Mutations in a minibinder against small ribosomal subunit protein uS8

The target was small ribosomal subunit protein uS8.

Target sequence: MTMSDPIADMLTRIRNANTAKHDTVDVPASKMKIAIAEILLKEGYIKSFEIEEVGSFKTIHITLKYGKDKNEKVITGLKRISKPGLRVYANSTELPRVLGGLGVAIISTNKGVLTDKAARNANVGGEVLAFIW

Starting binder sequence: HGGGEEEEKEEMFERIKERFSKMLEQLIDAHEYVAERSEDGEIREKINKARLRMLKELDEGFMEEIAKL

All structures and effects on binding described here were computed rather than measured.

1. The first step was A35V, in helix 1 of the binder, where the alanine rested against target L86. The variant scored about level with the starting design, which remained the current lead. Valine met the same leucine, and binder N48 gained a contact with target V88. The extra methyl groups apparently added little to what alanine already provided.

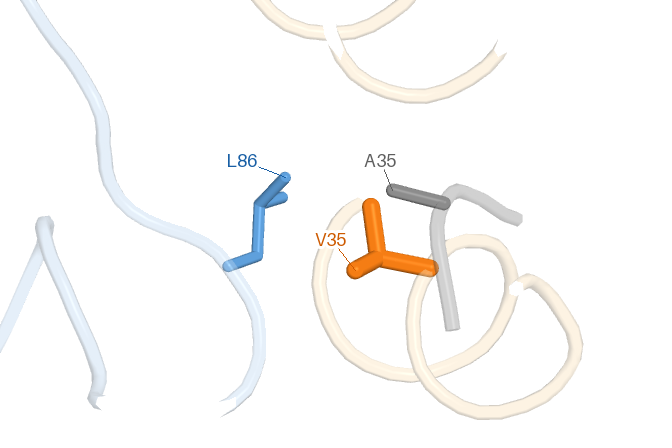
A35V beside target L86, with the old side chain in gray, the new one in orange and target residues in blue. The close-ups each come from a single predicted structure, whose polar contacts are dashed; the text counts only contacts that most of the models share.

2. L24K and D59E were made together. Binder L24, in helix 1, lay against target F131 and W133, while D59, in helix 2, touched target R97 and hydrogen-bonded to the backbone of L99 and G100. The pair was predicted to bind far worse and was dropped. The variant could not be placed reliably on the target, so its contacts were unknown. Burying a charge against aromatic rings could have been costly, as could lengthening a side chain fitted to the target backbone, but the effects could not be separated.

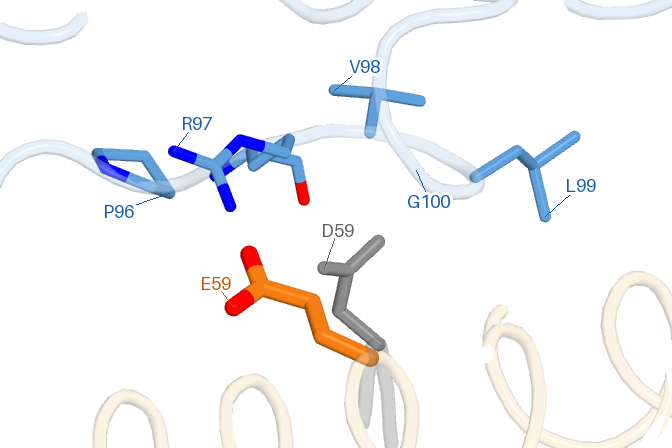
D59E with target P96, R97, V98, L99 and G100, the variant laid onto the earlier design's pose.

3. F13L replaced a helix 1 phenylalanine that touched target L102. Predicted binding was essentially unchanged, and the starting design stayed in place. The leucine made no lasting contact with the target, which suggested that the contact made by the ring had been worth little.

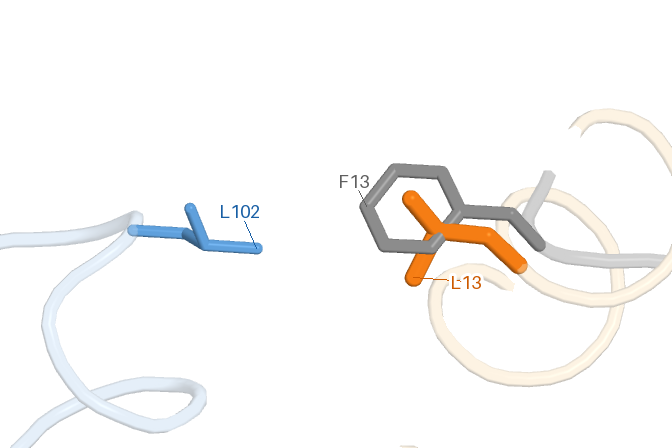
F13L shown with target L102.

4. K17F, one turn along the same helix, changed a lysine that also lay against target L102. The modelled interface improved, and this variant became the current lead. The phenylalanine reached target T76 and L99 as well as L102. Elsewhere, binder L24 gained a contact with target L99 and binder L52 with target V88, while binder I28 lost touch with target F131. A broad, uncharged ring probably suited the target's leucines better than a flexible chain ending in a charge.

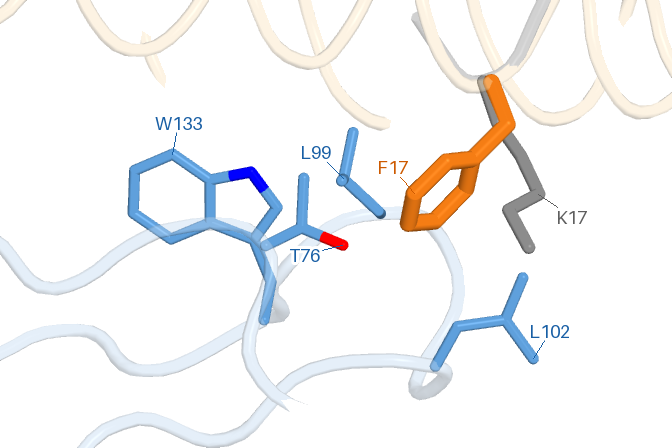
K17F among target T76, L99, L102 and W133.

5. E36D shortened a helix 1 glutamate that formed a salt bridge with target K83. The mutation was expected to leave affinity about where it was, and it was not carried forward. Aspartate kept the salt bridge, plausibly because the long lysine side chain could adjust to either length of acid.

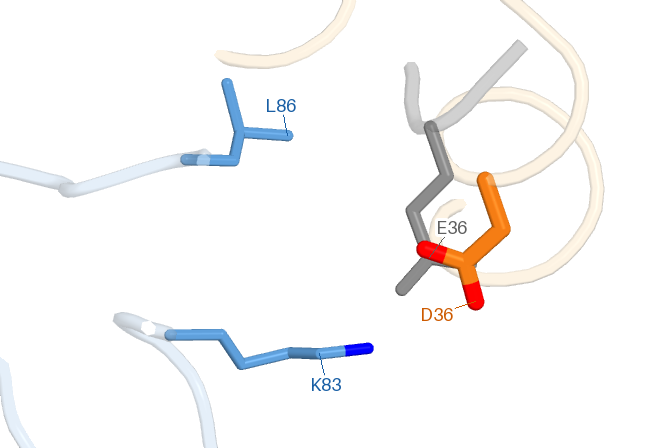
E36D with target K83 and L86.

6. D29W put a large aromatic residue in place of the helix 1 aspartate that paired with target K79. The variant scored below the current lead and was set aside. The salt bridge was gone, and tryptophan found no consistent partner on the target. The likely cost was the loss of a charge pair with no new packing to compensate.

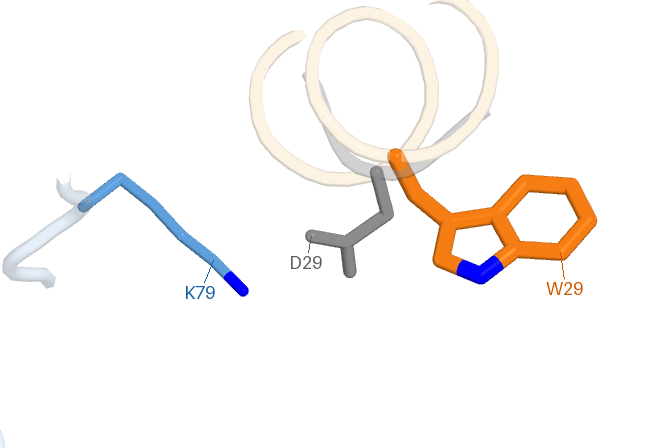
D29W beside target K79.

7. F62A trimmed a helix 2 phenylalanine that lay across L99, G100 and L102 in a target loop. It was predicted to destabilize the complex severely, so F62 was retained. No dependable bound arrangement emerged for the variant. Glycine leaves a loop's backbone open to close packing, and a methyl group was presumably much too small to cover that surface and the neighboring leucines.

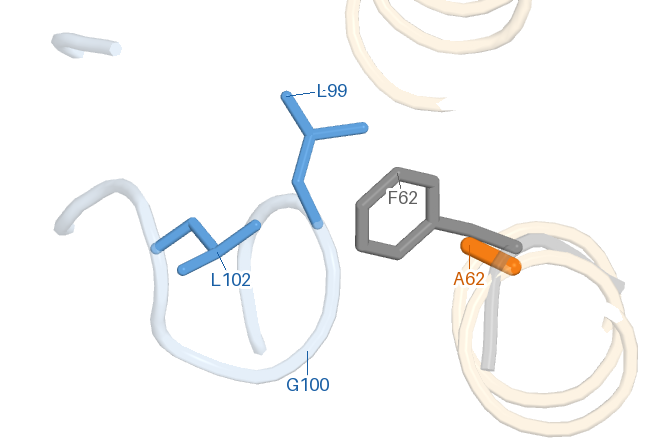
F62A with target L99, G100 and L102.

8. This step combined A35L in helix 1 with M63V in helix 2. The alanine had touched target L86, and the methionine target G100. Together the mutations were expected to enhance affinity, and both joined K17F in the current lead. Leucine stayed against L86, whereas valine only grazed target R97 and G100. Fuller coverage of L86 or removal of a flexible methionine might have helped, but neither mutation was tested alone, and the contacts did not show which mattered.

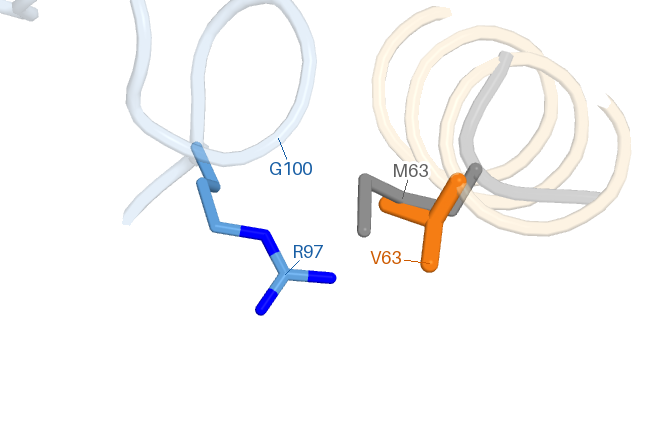
M63V near target R97 and G100.

9. F13V placed a small, branched residue where the binder's phenylalanine met target L102. The variant scored much the same as the current lead and was not adopted. Like leucine before it, valine had no persistent contact with the target, although binder F17 now reached target W133. The ring at position 13 again appeared dispensable.

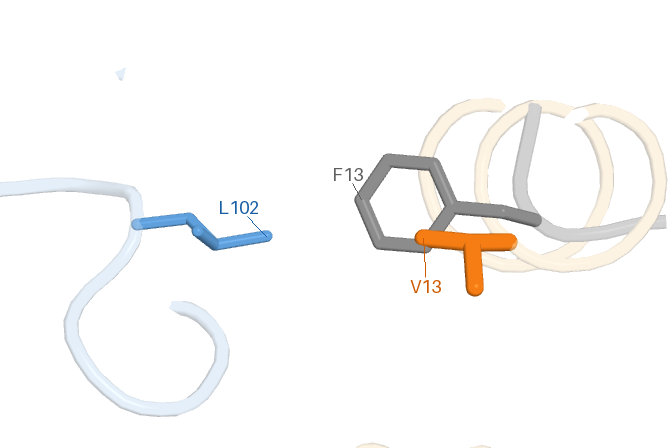
F13V shown with target L102.

10. F17M exchanged the binder ring lying on target T76, L99 and L102 for a flexible nonpolar chain. The modelled interface deteriorated, and F17 was kept. Methionine touched only L102, as the original lysine had. Binder L24 also lost its contact with target L99, and binder E25 its salt bridge with target K79. Nonpolar character alone therefore seemed insufficient here, and the breadth and rigidity of the ring probably mattered too.

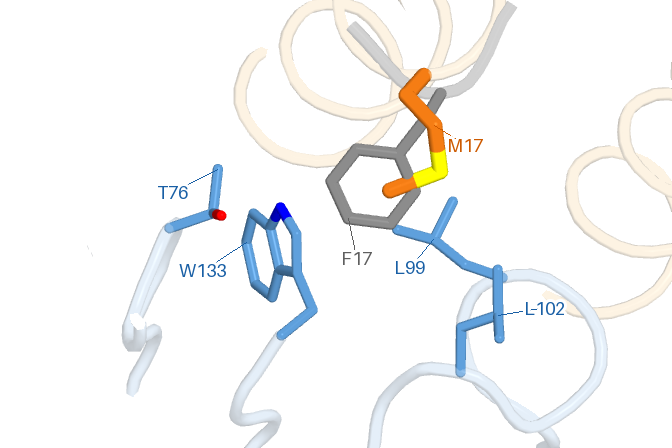
F17M among target T76, L99, L102 and W133.

11. F62Q introduced a polar amide in place of the binder ring that covered target L99, G100 and L102. The variant scored far below the current lead and was discarded. As with alanine, its position on the target could not be established with confidence. Glutamine restored some of the length that alanine lacked, so the results together pointed to a need for a large nonpolar surface against this loop.

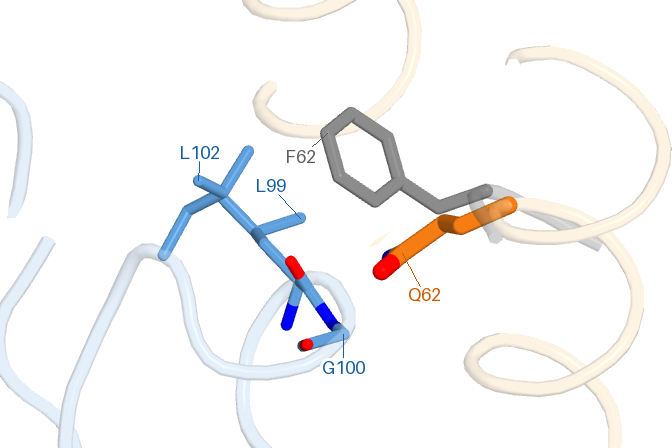
F62Q with target L99, G100 and L102.

12. F13M and L35V were introduced together in helix 1, where the old residues touched target L102 and L86, respectively. Predicted affinity hardly moved, and the current lead stood. Methionine did not settle against the target, valine kept the contact with L86, and binder F17 picked up target W133. Both positions seemed to tolerate smaller nonpolar residues, although opposing effects could have cancelled.

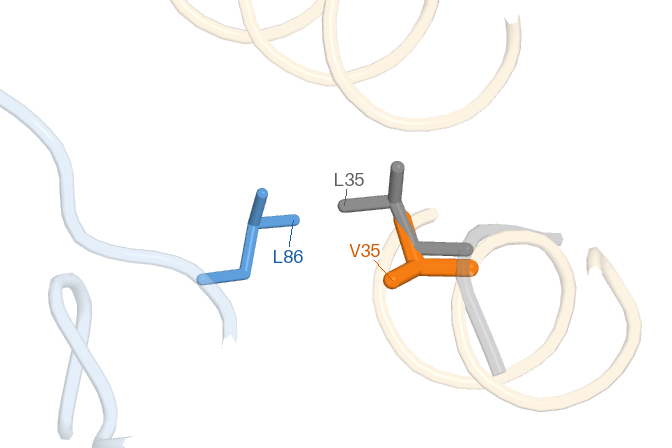
L35V beside target L86.

13. L24A was paired with D59E. In the current lead, binder L24 contacted target L99, F131 and W133. Binder D59 lay against target R97, formed a salt bridge with it and hydrogen-bonded to the backbone of L99 and G100. The mutations were expected to reduce affinity sharply, and neither was kept. There was no trustworthy bound structure from which to read new contacts. Alanine may have left a cavity, and glutamate may have overshot the backbone groups. D59E was common to this step and step 2, but L24 changed both times, so the cause remained unresolved.

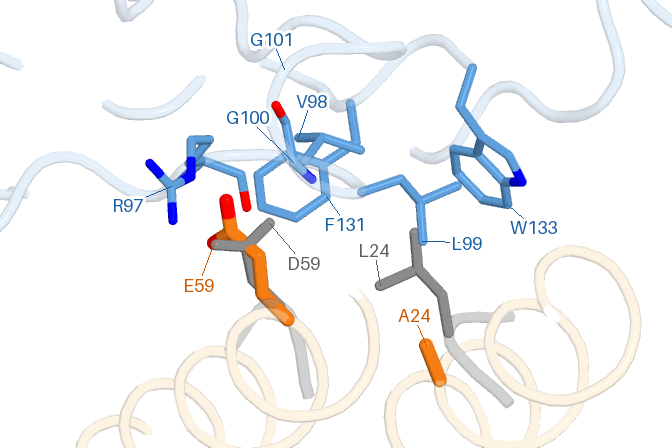
D59E and L24A with target R97, V98, L99, G100, G101, F131 and W133, the variant laid onto the earlier design's pose.

14. F13W enlarged the binder ring next to target L102. The variant was predicted to bind worse, and phenylalanine stayed. Tryptophan still touched L102, so the contacts did not explain the decline. Since smaller residues had been tolerated even without that contact, excess bulk was a possible cause.

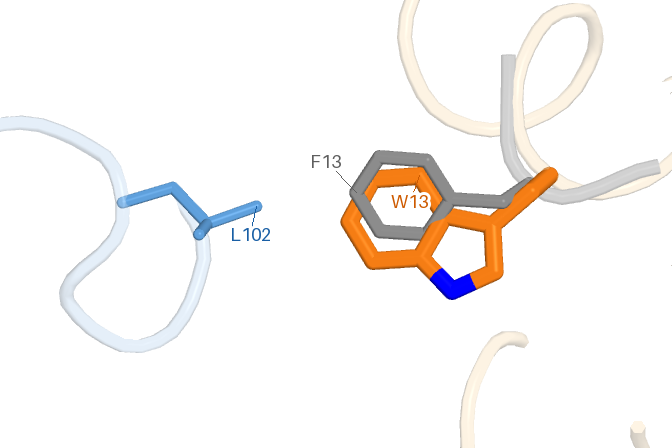
F13W shown with target L102.

15. R51F replaced a helix 2 arginine that only brushed target I81 and V88. The modelled interface improved greatly, and the variant became the current lead. Phenylalanine settled against I81. In addition, binder F17 gained target W133, and binder I28 gained target F131 and W133. The salt bridge from binder E25 to target K79 was lost, as was the contact of binder L52 with target V88. The ring probably covered a nonpolar site that the charged arginine had suited poorly, and it may also have helped helix 1 sit closer to the target's aromatic residues.

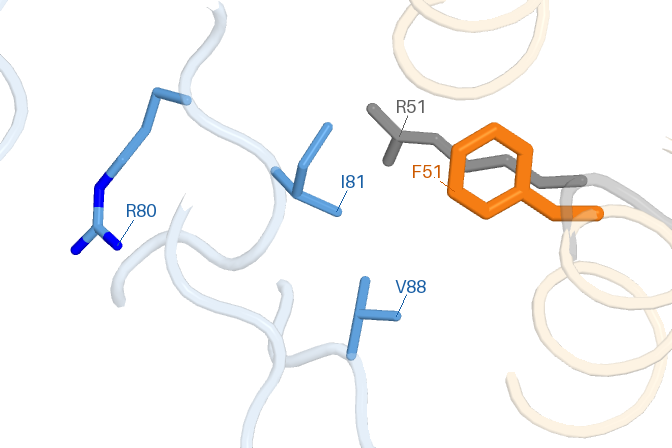
R51F with target R80, I81 and V88.

16. L35M substituted an unbranched side chain for the binder leucine on target L86. The predicted stability of the complex was about the same, and leucine was retained. Methionine also lay against L86, while binder L24 lost contact with target L99 and binder E36 with target L86. In keeping with the earlier variants, position 35 appeared fairly indifferent to the shape of its nonpolar side chain.

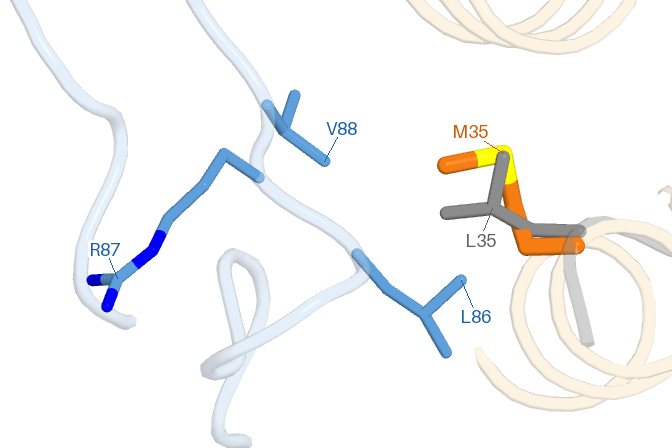
L35M near target L86, R87 and V88.

The best design overall came from step 15. It carried K17F, A35L, R51F and M63V, had a confidently modelled interface, and was predicted to bind far better than the starting design.

Final binder sequence: HGGGEEEEKEEMFERIFERFSKMLEQLIDAHEYVLERSEDGEIREKINKAFLRMLKELDEGFVEEIAKL

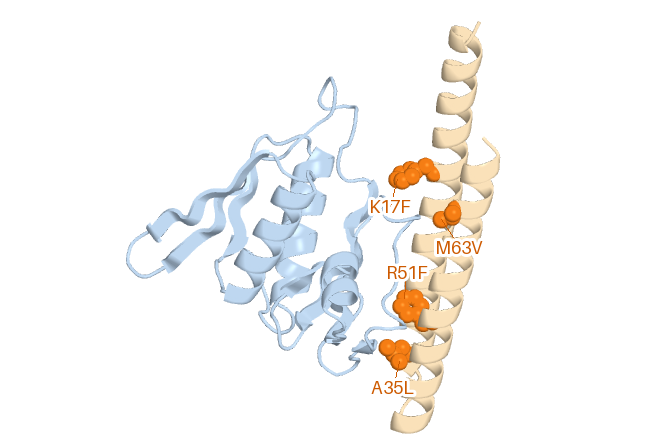
The whole final complex, with the target in pale blue, the binder in pale orange and the side chains that differ from the start as orange spheres.

Taken together, the predictions favored a binder that covered the target's nonpolar strand and loop surfaces with phenylalanines: position 17 against target T76, L99, L102 and W133, position 51 against target I81, and position 62 against target L99, G100 and L102. Aliphatic binder residues L24, I28 and L55 completed the packing around target F131, although I28 and L55 were never varied. Binder position 35 accepted several nonpolar side chains against target L86, and position 13 needed no target contact.

Among the polar positions, the predictions favored keeping binder D29 opposite target K79, while either acid served at position 36. They also supported keeping L24 together with D59, whose short side chain bound the backbone of target L99 and G100. The final model included hydrogen bonds from binder S21, R44 and N48, and salt bridges from binder E32 and K49 to target K83 and E94, respectively, but their importance was untested. The changes to avoid, by these predictions, were a small or polar residue at binder position 62, lysine or methionine at 17, a return to arginine at 51, tryptophan at 13 or 29, and a charged or small residue at 24 combined with glutamate at 59.